The starting design was a helical minibinder of 84 residues, directed at the arsenical resistance operon repressor of Streptococcus. It had no reliably defined position on that target. All structures and binding effects described here were computed, and none was measured.

Target sequence: MLDISSDLVVFKALADSNRLRILDYLKKGKSCACDLSDNLGIPQTALSYHMRILCQAKLVKSEQVGKWKHYQLNDNANEQLQSKIDKYFHSVNKLSSYQCKGV

Starting design: MNDDEKLIVALFSGMAKLLELALKAEKNGKGDDDDKKELEKELEEIGEDSEKNLKEAAKKSKDPKLAKSAIEFFKSFFKALKSG

Co-folded model of the target and the binder:
Amino acid sequence: MLDISSDLVVFKALADSNRLRILDYLKKGKSCACDLSDNLGIPQTALSYHMRILCQAKLVKSEQVGKWKHYQLNDNANEQLQSKIDKYFHSVNKLSSYQCKGV
Amino acid sequence: MNDDEKLIVALFSGMAKLLELALKAEKNGKGDDDDKKELEKELEEIGEDSEKNLKEAAKKSKDPKLAKSAIEFFKSFFKALKSG
């Protein structure tokens, strides 16, 4: 059964170059808003907008550390995305990666 | 920017457009058969246009395996939406 509304939120979040750049940067670890803004060249108001979208999609989580927001990849973001993709693309070979060790 | 980044953006943009229309069709398709047929026609047109845009982005990709996978995934996604 397809959950279109939940999938739409996630797929819209990924359909933007700046949001892909943010996700790539966060692979390095938790970052504050000013570091992200400075390193990616995204004004902080636009960064707030993008972060709201990424958080709504549960790809990023935010944390208040003192007076500053910090962002990091959600721990299960990859698993969530793979699960949503698998609904539309059934490949037995994805689950057969365990067999790649066969000599 | 990056050609492979453009490929991924094109993939998810096309998928989002199709899902948005499918959600509209679900909400609007409770009555008139003509309205339902019009929405299905629009879904087909957007899907074909999105596939064309994805194939154009794939021609510029430096990773042919990624490009082929993106196109195959989009086709499966589109087929799944038309079926159900």
């Amino acid at each position: 059964m397809l959950d279109i509304s939940s999938d739409l939120v996630v797929f819209k979040a990924l359909a933007d170059s700046n949001r892909l750049r943010i996700l790539d940067y966060l692979k390095k670890g938790k970052s504050c808003a000013c570091d992200l803004s400075d390193n990616l060249g995204i004004p902080q108001t636009a960064l707030s907008y993008h972060m709201r979208i990424l958080c709504q999609a549960k790809l990023v989580k935010s944390e208040q550390v003192g007076k500053w927001k910090h962002y990091q990849l959600n721990d299960n973001a990859n698993e969530q995305l793979q699960s949503k993709i698998d609904k539309y693309f059934h490949s037995v070979n994805k689950l057969s990666s365990y067999q790649c060790k066969g000599v | 920017m990056n050609d492979d980044e453009k490929l991924i953006v094109a993939l998810f943009s096309g998928m989002a457009k199709l899902l948005e229309l499918a959600l509209k069709a679900e909400k609007n398709g409770k009555g008139d058969d003509d309205d339902k047929k019009e929405l299905e026609k629009e879904l087909e047109e957007i899907g074909e246009d999105s596939e064309k845009n994805l194939k154009e982005a794939a021609k510029k990709s430096k990773d042919p395996k990624l490009a082929k996978s993106a196109i195959e995934f989009f086709k499966s996604f589109f087929k799944a939406l038309k079926s159900g």

Each trial altered the parent sequence, meaning the best design up to that point, and was compared with it.

## Trial 1: L19I

The predicted effect of L19I on binding was detrimental. The substitution, in the binder's first helix, kept a hydrophobic side chain but moved its branch nearer the backbone. Neither version had a dependable placement on the target, so contacts could not explain the decline.

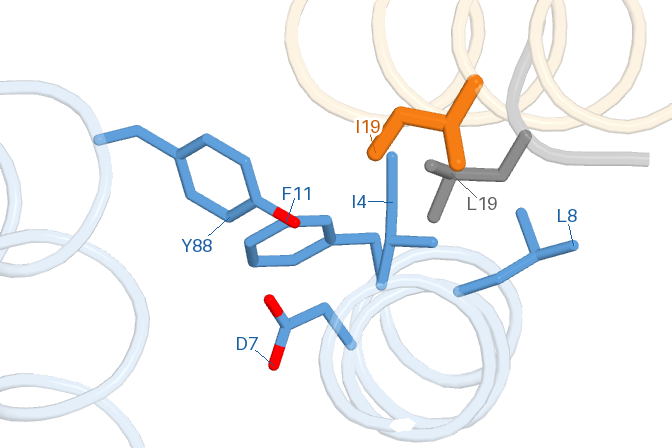
L19I near target I4, D7, L8, F11 and Y88, with the old side chain in gray, the new one in orange and target residues in blue. Each close-up shows one of several predicted models, with close polar atoms joined by dashes; the description keeps to bonds found in a majority of the models.

## Trial 2: E5F and F12E

Predicted affinity for the E5F/F12E variant went down. An acid and an aromatic ring traded places along the first helix. The binding mode remained unresolved, and neither substitution could be singled out.

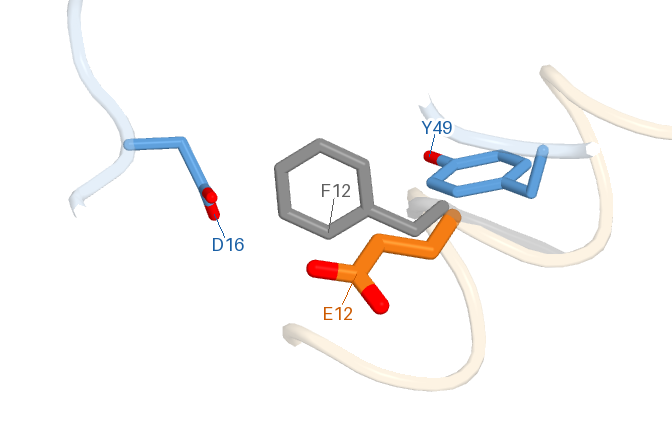
F12E with target D16 and Y49, the old binder laid onto the new pose.

## Trial 3: E20P and E72L

E20P and E72L yielded a binder expected to grip the target less firmly than the parent sequence. They removed acids from the first and third helices, and the placement stayed uncertain. Proline lacks the backbone hydrogen that a helix needs for bonding, which may have contributed.

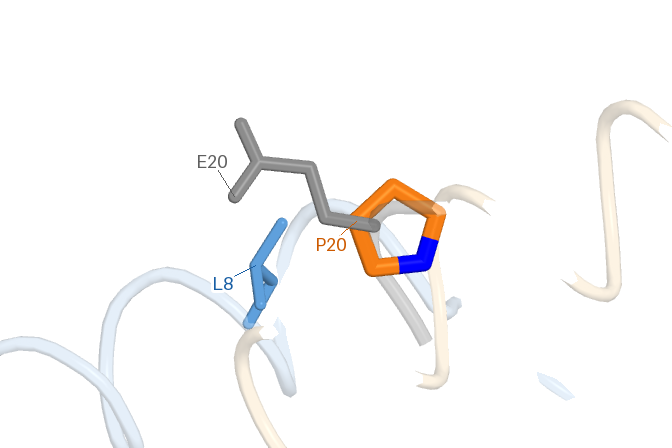
E20P with target L8, the old binder laid onto the new pose.

## Trial 4: S76F

Swapped into the parent sequence, S76F impaired modelled binding. A large ring replaced a small polar side chain in the third helix. With no trustworthy arrangement before or after, the cause was unclear.

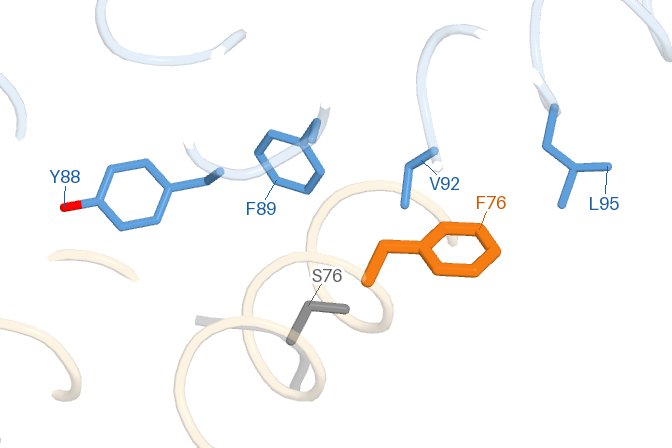
S76F with target Y88, F89, V92 and L95.

## Trial 5: E5R and S13T

E5R with S13T gave a better predicted binder, and both were carried forward. A well-defined complex appeared for the first time. In the first helix, R5 lay against target S17, L20 and R21, while T13 only grazed target A15.

Arginine's long hydrocarbon stem may have suited the target's L20, although its positive charge sat close to that of target R21. Charge attraction to that residue therefore could not explain the gain. Threonine added just a methyl group, but its share of the effect was not tested separately.

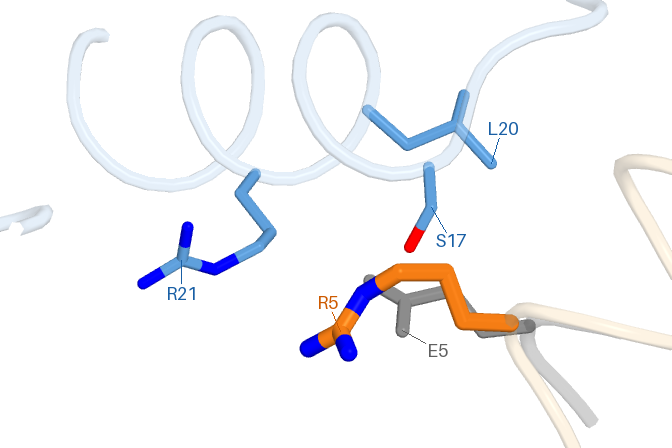
E5R with target S17, L20 and R21.

## Trial 6: S76V and F77Y

The S76V/F77Y variant showed poorer predicted binding. In the parent's third helix, S76 had touched target F89, and F77 had rested against target F11 and Y88. The variant no longer had a clear placement. A branched side chain at 76 or an added hydroxyl at 77 may have fitted poorly among these rings, so the parent was retained.

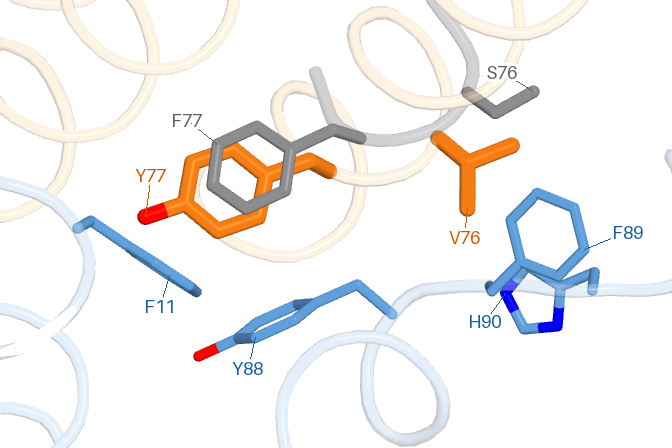
S76V and F77Y with target F11, Y88, F89 and H90.

## Trial 7: L19H and E20Q

The predicted effect of L19H and E20Q was strongly detrimental. Binder L19 had nestled among target I4, D7, L8, F11 and Y88, while E20 had touched target L8 and formed a salt bridge with target K12. The variant lost its defined binding mode. Histidine brought polarity to a largely hydrophobic patch, and glutamine removed the charge needed for the salt bridge; either could have been costly.

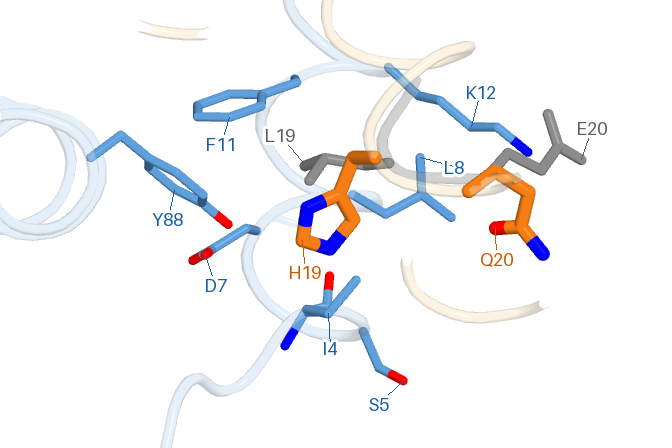
L19H and E20Q with target I4, D7, L8, F11, K12 and Y88, the variant laid onto the earlier design's pose.

## Trial 8: T13L and M15V

Predicted affinity for the T13L/M15V variant fell sharply, and its position became uncertain. In the first helix, T13 had brushed target A15 and M15 had leaned on target F11. Valine may have been too short to replace methionine against the ring, or leucine too bulky at 13.

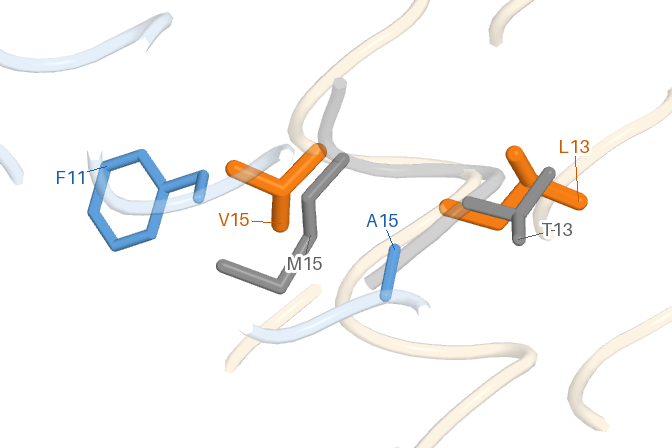
T13L and M15V with target F11 and A15.

## Trial 9: V9F

V9F yielded a binder expected to hold the target far less firmly than the parent sequence. Binder V9 had fitted against target A15, D16 and S17, where a loop runs into a helix. With phenylalanine, no reliable complex emerged. Because this substitution was made alone, it pointed directly to position 9, where the shallow surface probably left no room for a ring.

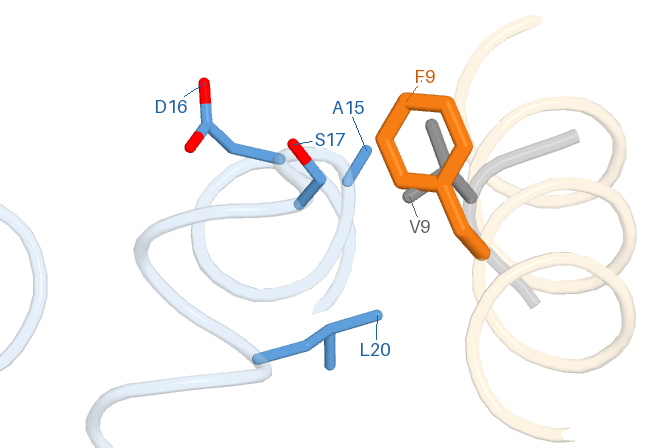
V9F with target A15, D16, S17 and L20.

## Trial 10: V9Y and F12V

Introduced into the parent sequence, V9Y and F12V severely impaired modelled binding, leaving the placement unresolved. Tyrosine again put a ring where valine had met target A15, D16 and S17. Meanwhile, the binder lost the F12 ring that had covered target F11, L14 and A15. Crowding at 9 could have been enough to explain the result, so the cost of shrinking 12 remained unknown.

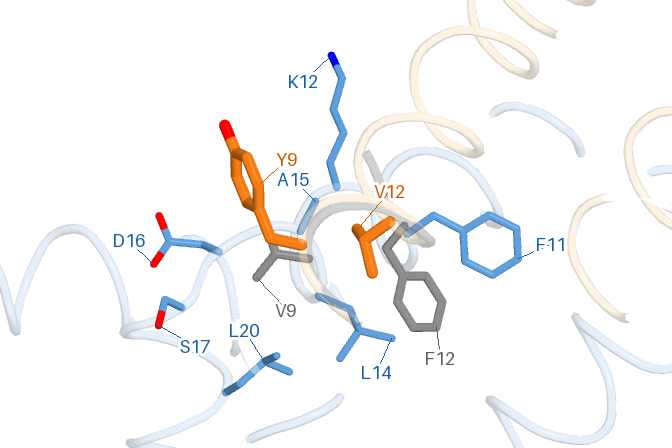
V9Y and F12V with target F11, L14, A15, D16 and S17, the variant laid onto the earlier design's pose.

## Trial 11: R5T and T13Y

R5T with T13Y gave a much worse predicted binder, with no settled position. Threonine probably lacked the reach that had taken R5 across target S17, L20 and R21. Tyrosine, like leucine earlier, enlarged position 13 beside target A15. Both enlargements came with another substitution, so a size limit there was only a possibility.

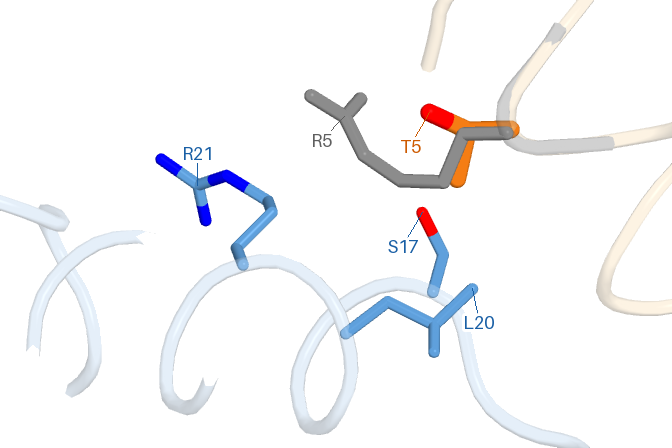
R5T with target S17, L20 and R21, the variant laid onto the earlier design's pose.

## Trial 12: S69T and G84Q

The S69T/G84Q variant showed better predicted binding and became the parent sequence. In the third helix, S69 had made no consistent contact, whereas T69 reached target L95. The binder's last residue made no lasting contact as either glycine or glutamine.

Elsewhere, binder F73 also met target L95 and E20 settled against target K12, while S76 lost touch with target F89. Threonine's extra methyl group plausibly suited the leucine, though a contribution from Q84 could not be excluded.

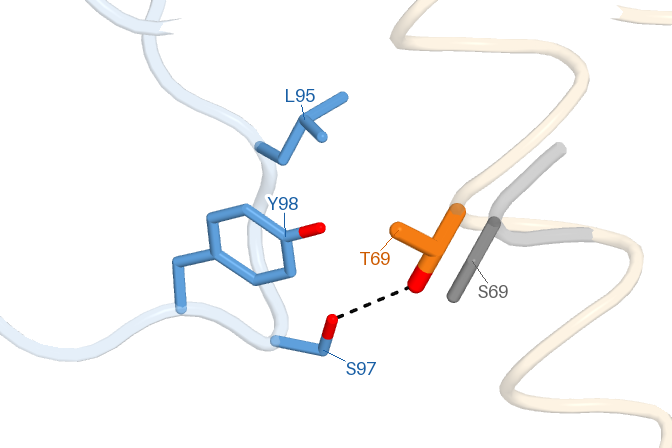
S69T with target L95, S97 and Y98.

## Trial 13: F73I and F77V

The predicted effect of F73I and F77V was favorable, and both were kept. Two rings in the third helix gave way to smaller aliphatic side chains. I73 retained contact with target I85 and F89 but not L95; V77 retained target Y88 but not F11. Binder T69 also left target L95.

In exchange, binder A16 met target F11, L23 met target S5, and S76 regained target F89. Removing bulk may have let the helices seat more closely against a surface already rich in aromatic rings.

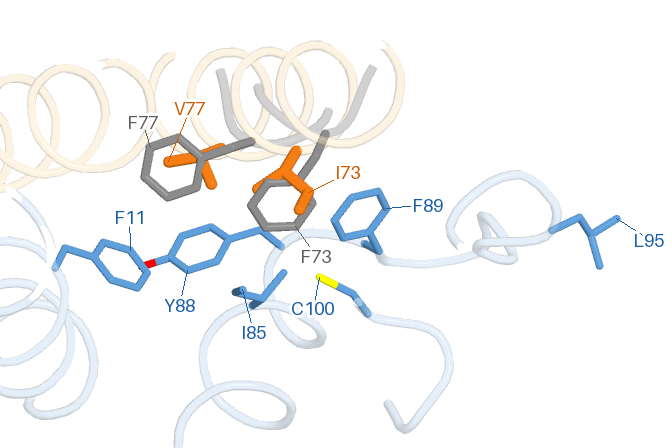
F73I and F77V with target F11, I85, Y88, F89 and L95.

## Trial 14: F12L and L19M

Predicted affinity for the F12L/L19M variant dropped steeply, and the complex was no longer well defined. Binder F12 had spanned target F11, L14, A15 and L81, and L19 had adjoined target I4, D7, L8 and F11. Both replacements were hydrophobic, which suggested that shape mattered at one or both sites. Leucine lacks the ring's broad face, and methionine lacks leucine's branch.

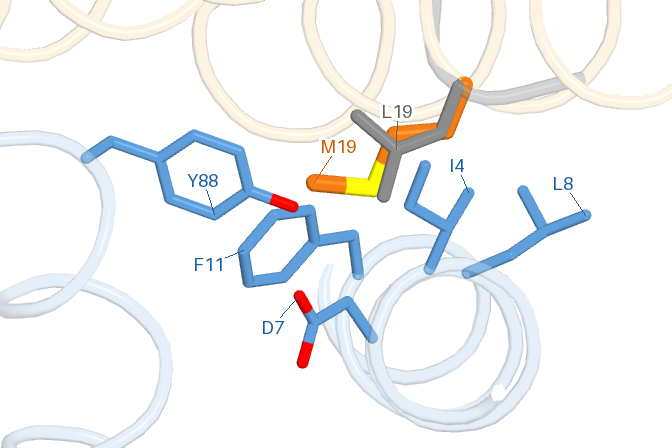
L19M with target I4, D7, L8, F11 and Y88, the variant laid onto the earlier design's pose.

## Trial 15: S76A

S76A yielded a binder expected to grip the target more firmly, and it became the parent sequence. Serine had touched target F89, and alanine touched both Y88 and F89. Dropping the hydroxyl probably suited these rings, and alanine also favors helix formation. The declines with phenylalanine and valine, though seen in other backgrounds and with valine accompanied by F77Y, were consistent with a site that needed a small side chain.

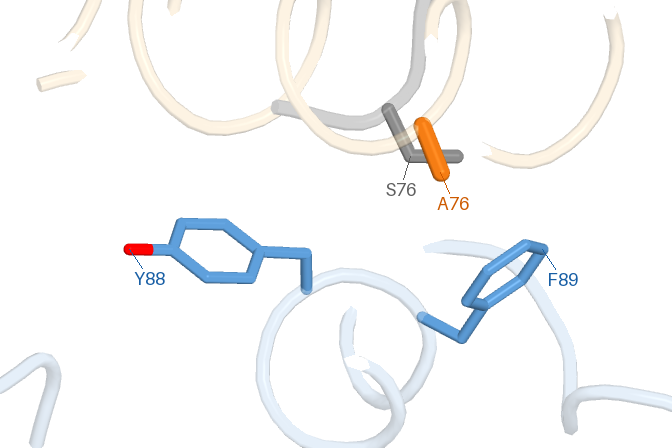
S76A with target Y88 and F89.

## Trial 16: I8T and E40M

Placed in the parent sequence, I8T and E40M left modelled binding about the same and were not adopted. Threonine preserved the contact that binder I8 had made with target L20, suggesting some tolerance of polarity there. Position 40, in the second helix, had no persistent target contact with either side chain.

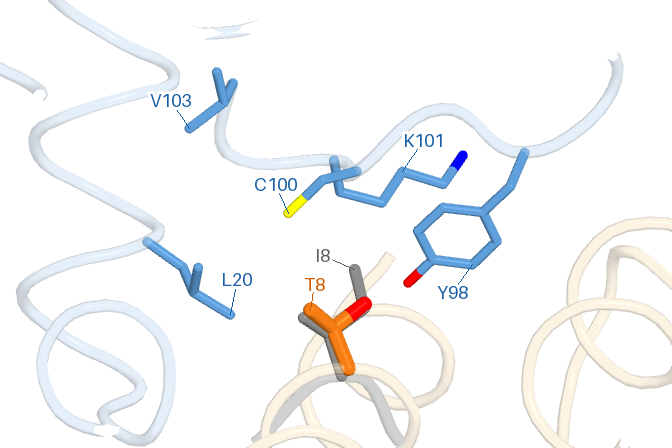
I8T with target L20, Y98, C100, K101 and V103.

## Trial 17: L19V and L23Y

L19V with L23Y gave a much worse predicted binder, although its placement remained defined. V19 kept target I4, L8 and F11 but lost D7. Y23 touched target I4, as leucine had, along with S5. Binder L81 gained contact with target Y88, while E20 no longer lay against target K12.

Valine may have underfilled the site, or tyrosine may have nudged the first helix aside. These modest contact changes did not fully explain so large a decline.

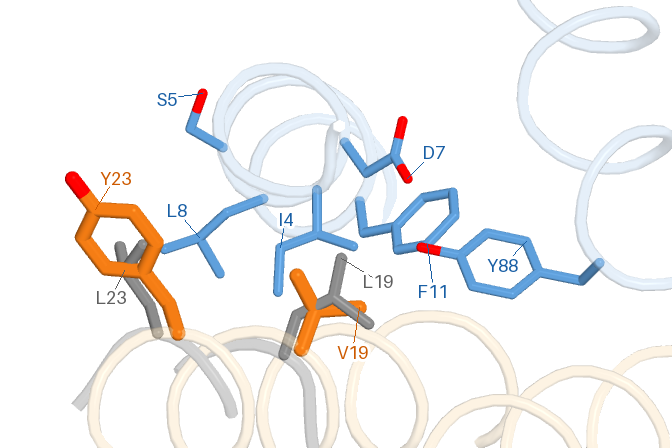
L19V and L23Y with target I4, S5, D7, L8, F11 and Y88.

## The final design and its interface

The best design was that of trial 15, carrying E5R, S13T, S69T, F73I, S76A, F77V and G84Q. It had a confidently modelled interface and far better predicted binding than the start.

Final design: MNDDRKLIVALFTGMAKLLELALKAEKNGKGDDDDKKELEKELEEIGEDSEKNLKEAAKKSKDPKLAKTAIEIFKAVFKALKSQ

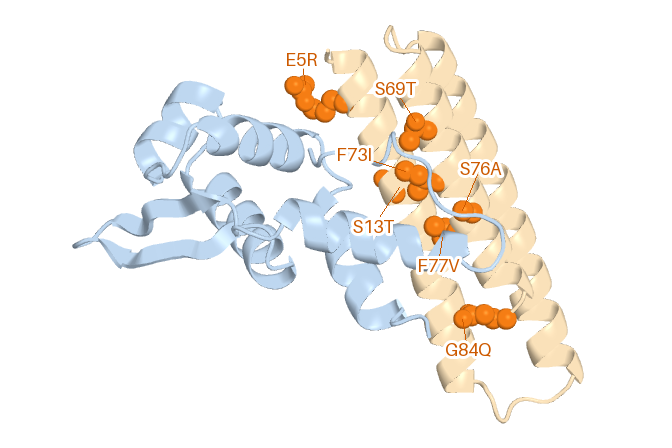
The whole final complex, with the target in pale blue, the binder in pale orange and side chains that differ from the start as orange spheres.

The predictions favored a largely hydrophobic interface built from two binder helices. On the first, F12, M15, A16 and L19 surrounded target F11, and L23 covered target I4. An aromatic ring at 12 and leucine at 19 were the preferred choices, since every variant replacing them fared worse, though mostly in paired substitutions. Compact V9 suited target A15 to S17. Long R5 lay beside I8 on target L20, and acidic E20 supplied a salt bridge to target K12.

On the third helix, the predictions favored modest side chains against the target's large ones: I73 on target I85 and F89, A76 on Y88 and F89, and V77 and A80 on Y88. Binder T69 and K79 extended the interface to target Y98 and V92, respectively.

The clearest thing to avoid was an aromatic ring at binder position 9. More tentatively, the predictions argued against bulk at 13 and 76, shorter side chains at 5 and 15, and loss of the acid at 20. Overall, they favored a close fit over simply adding hydrophobic bulk.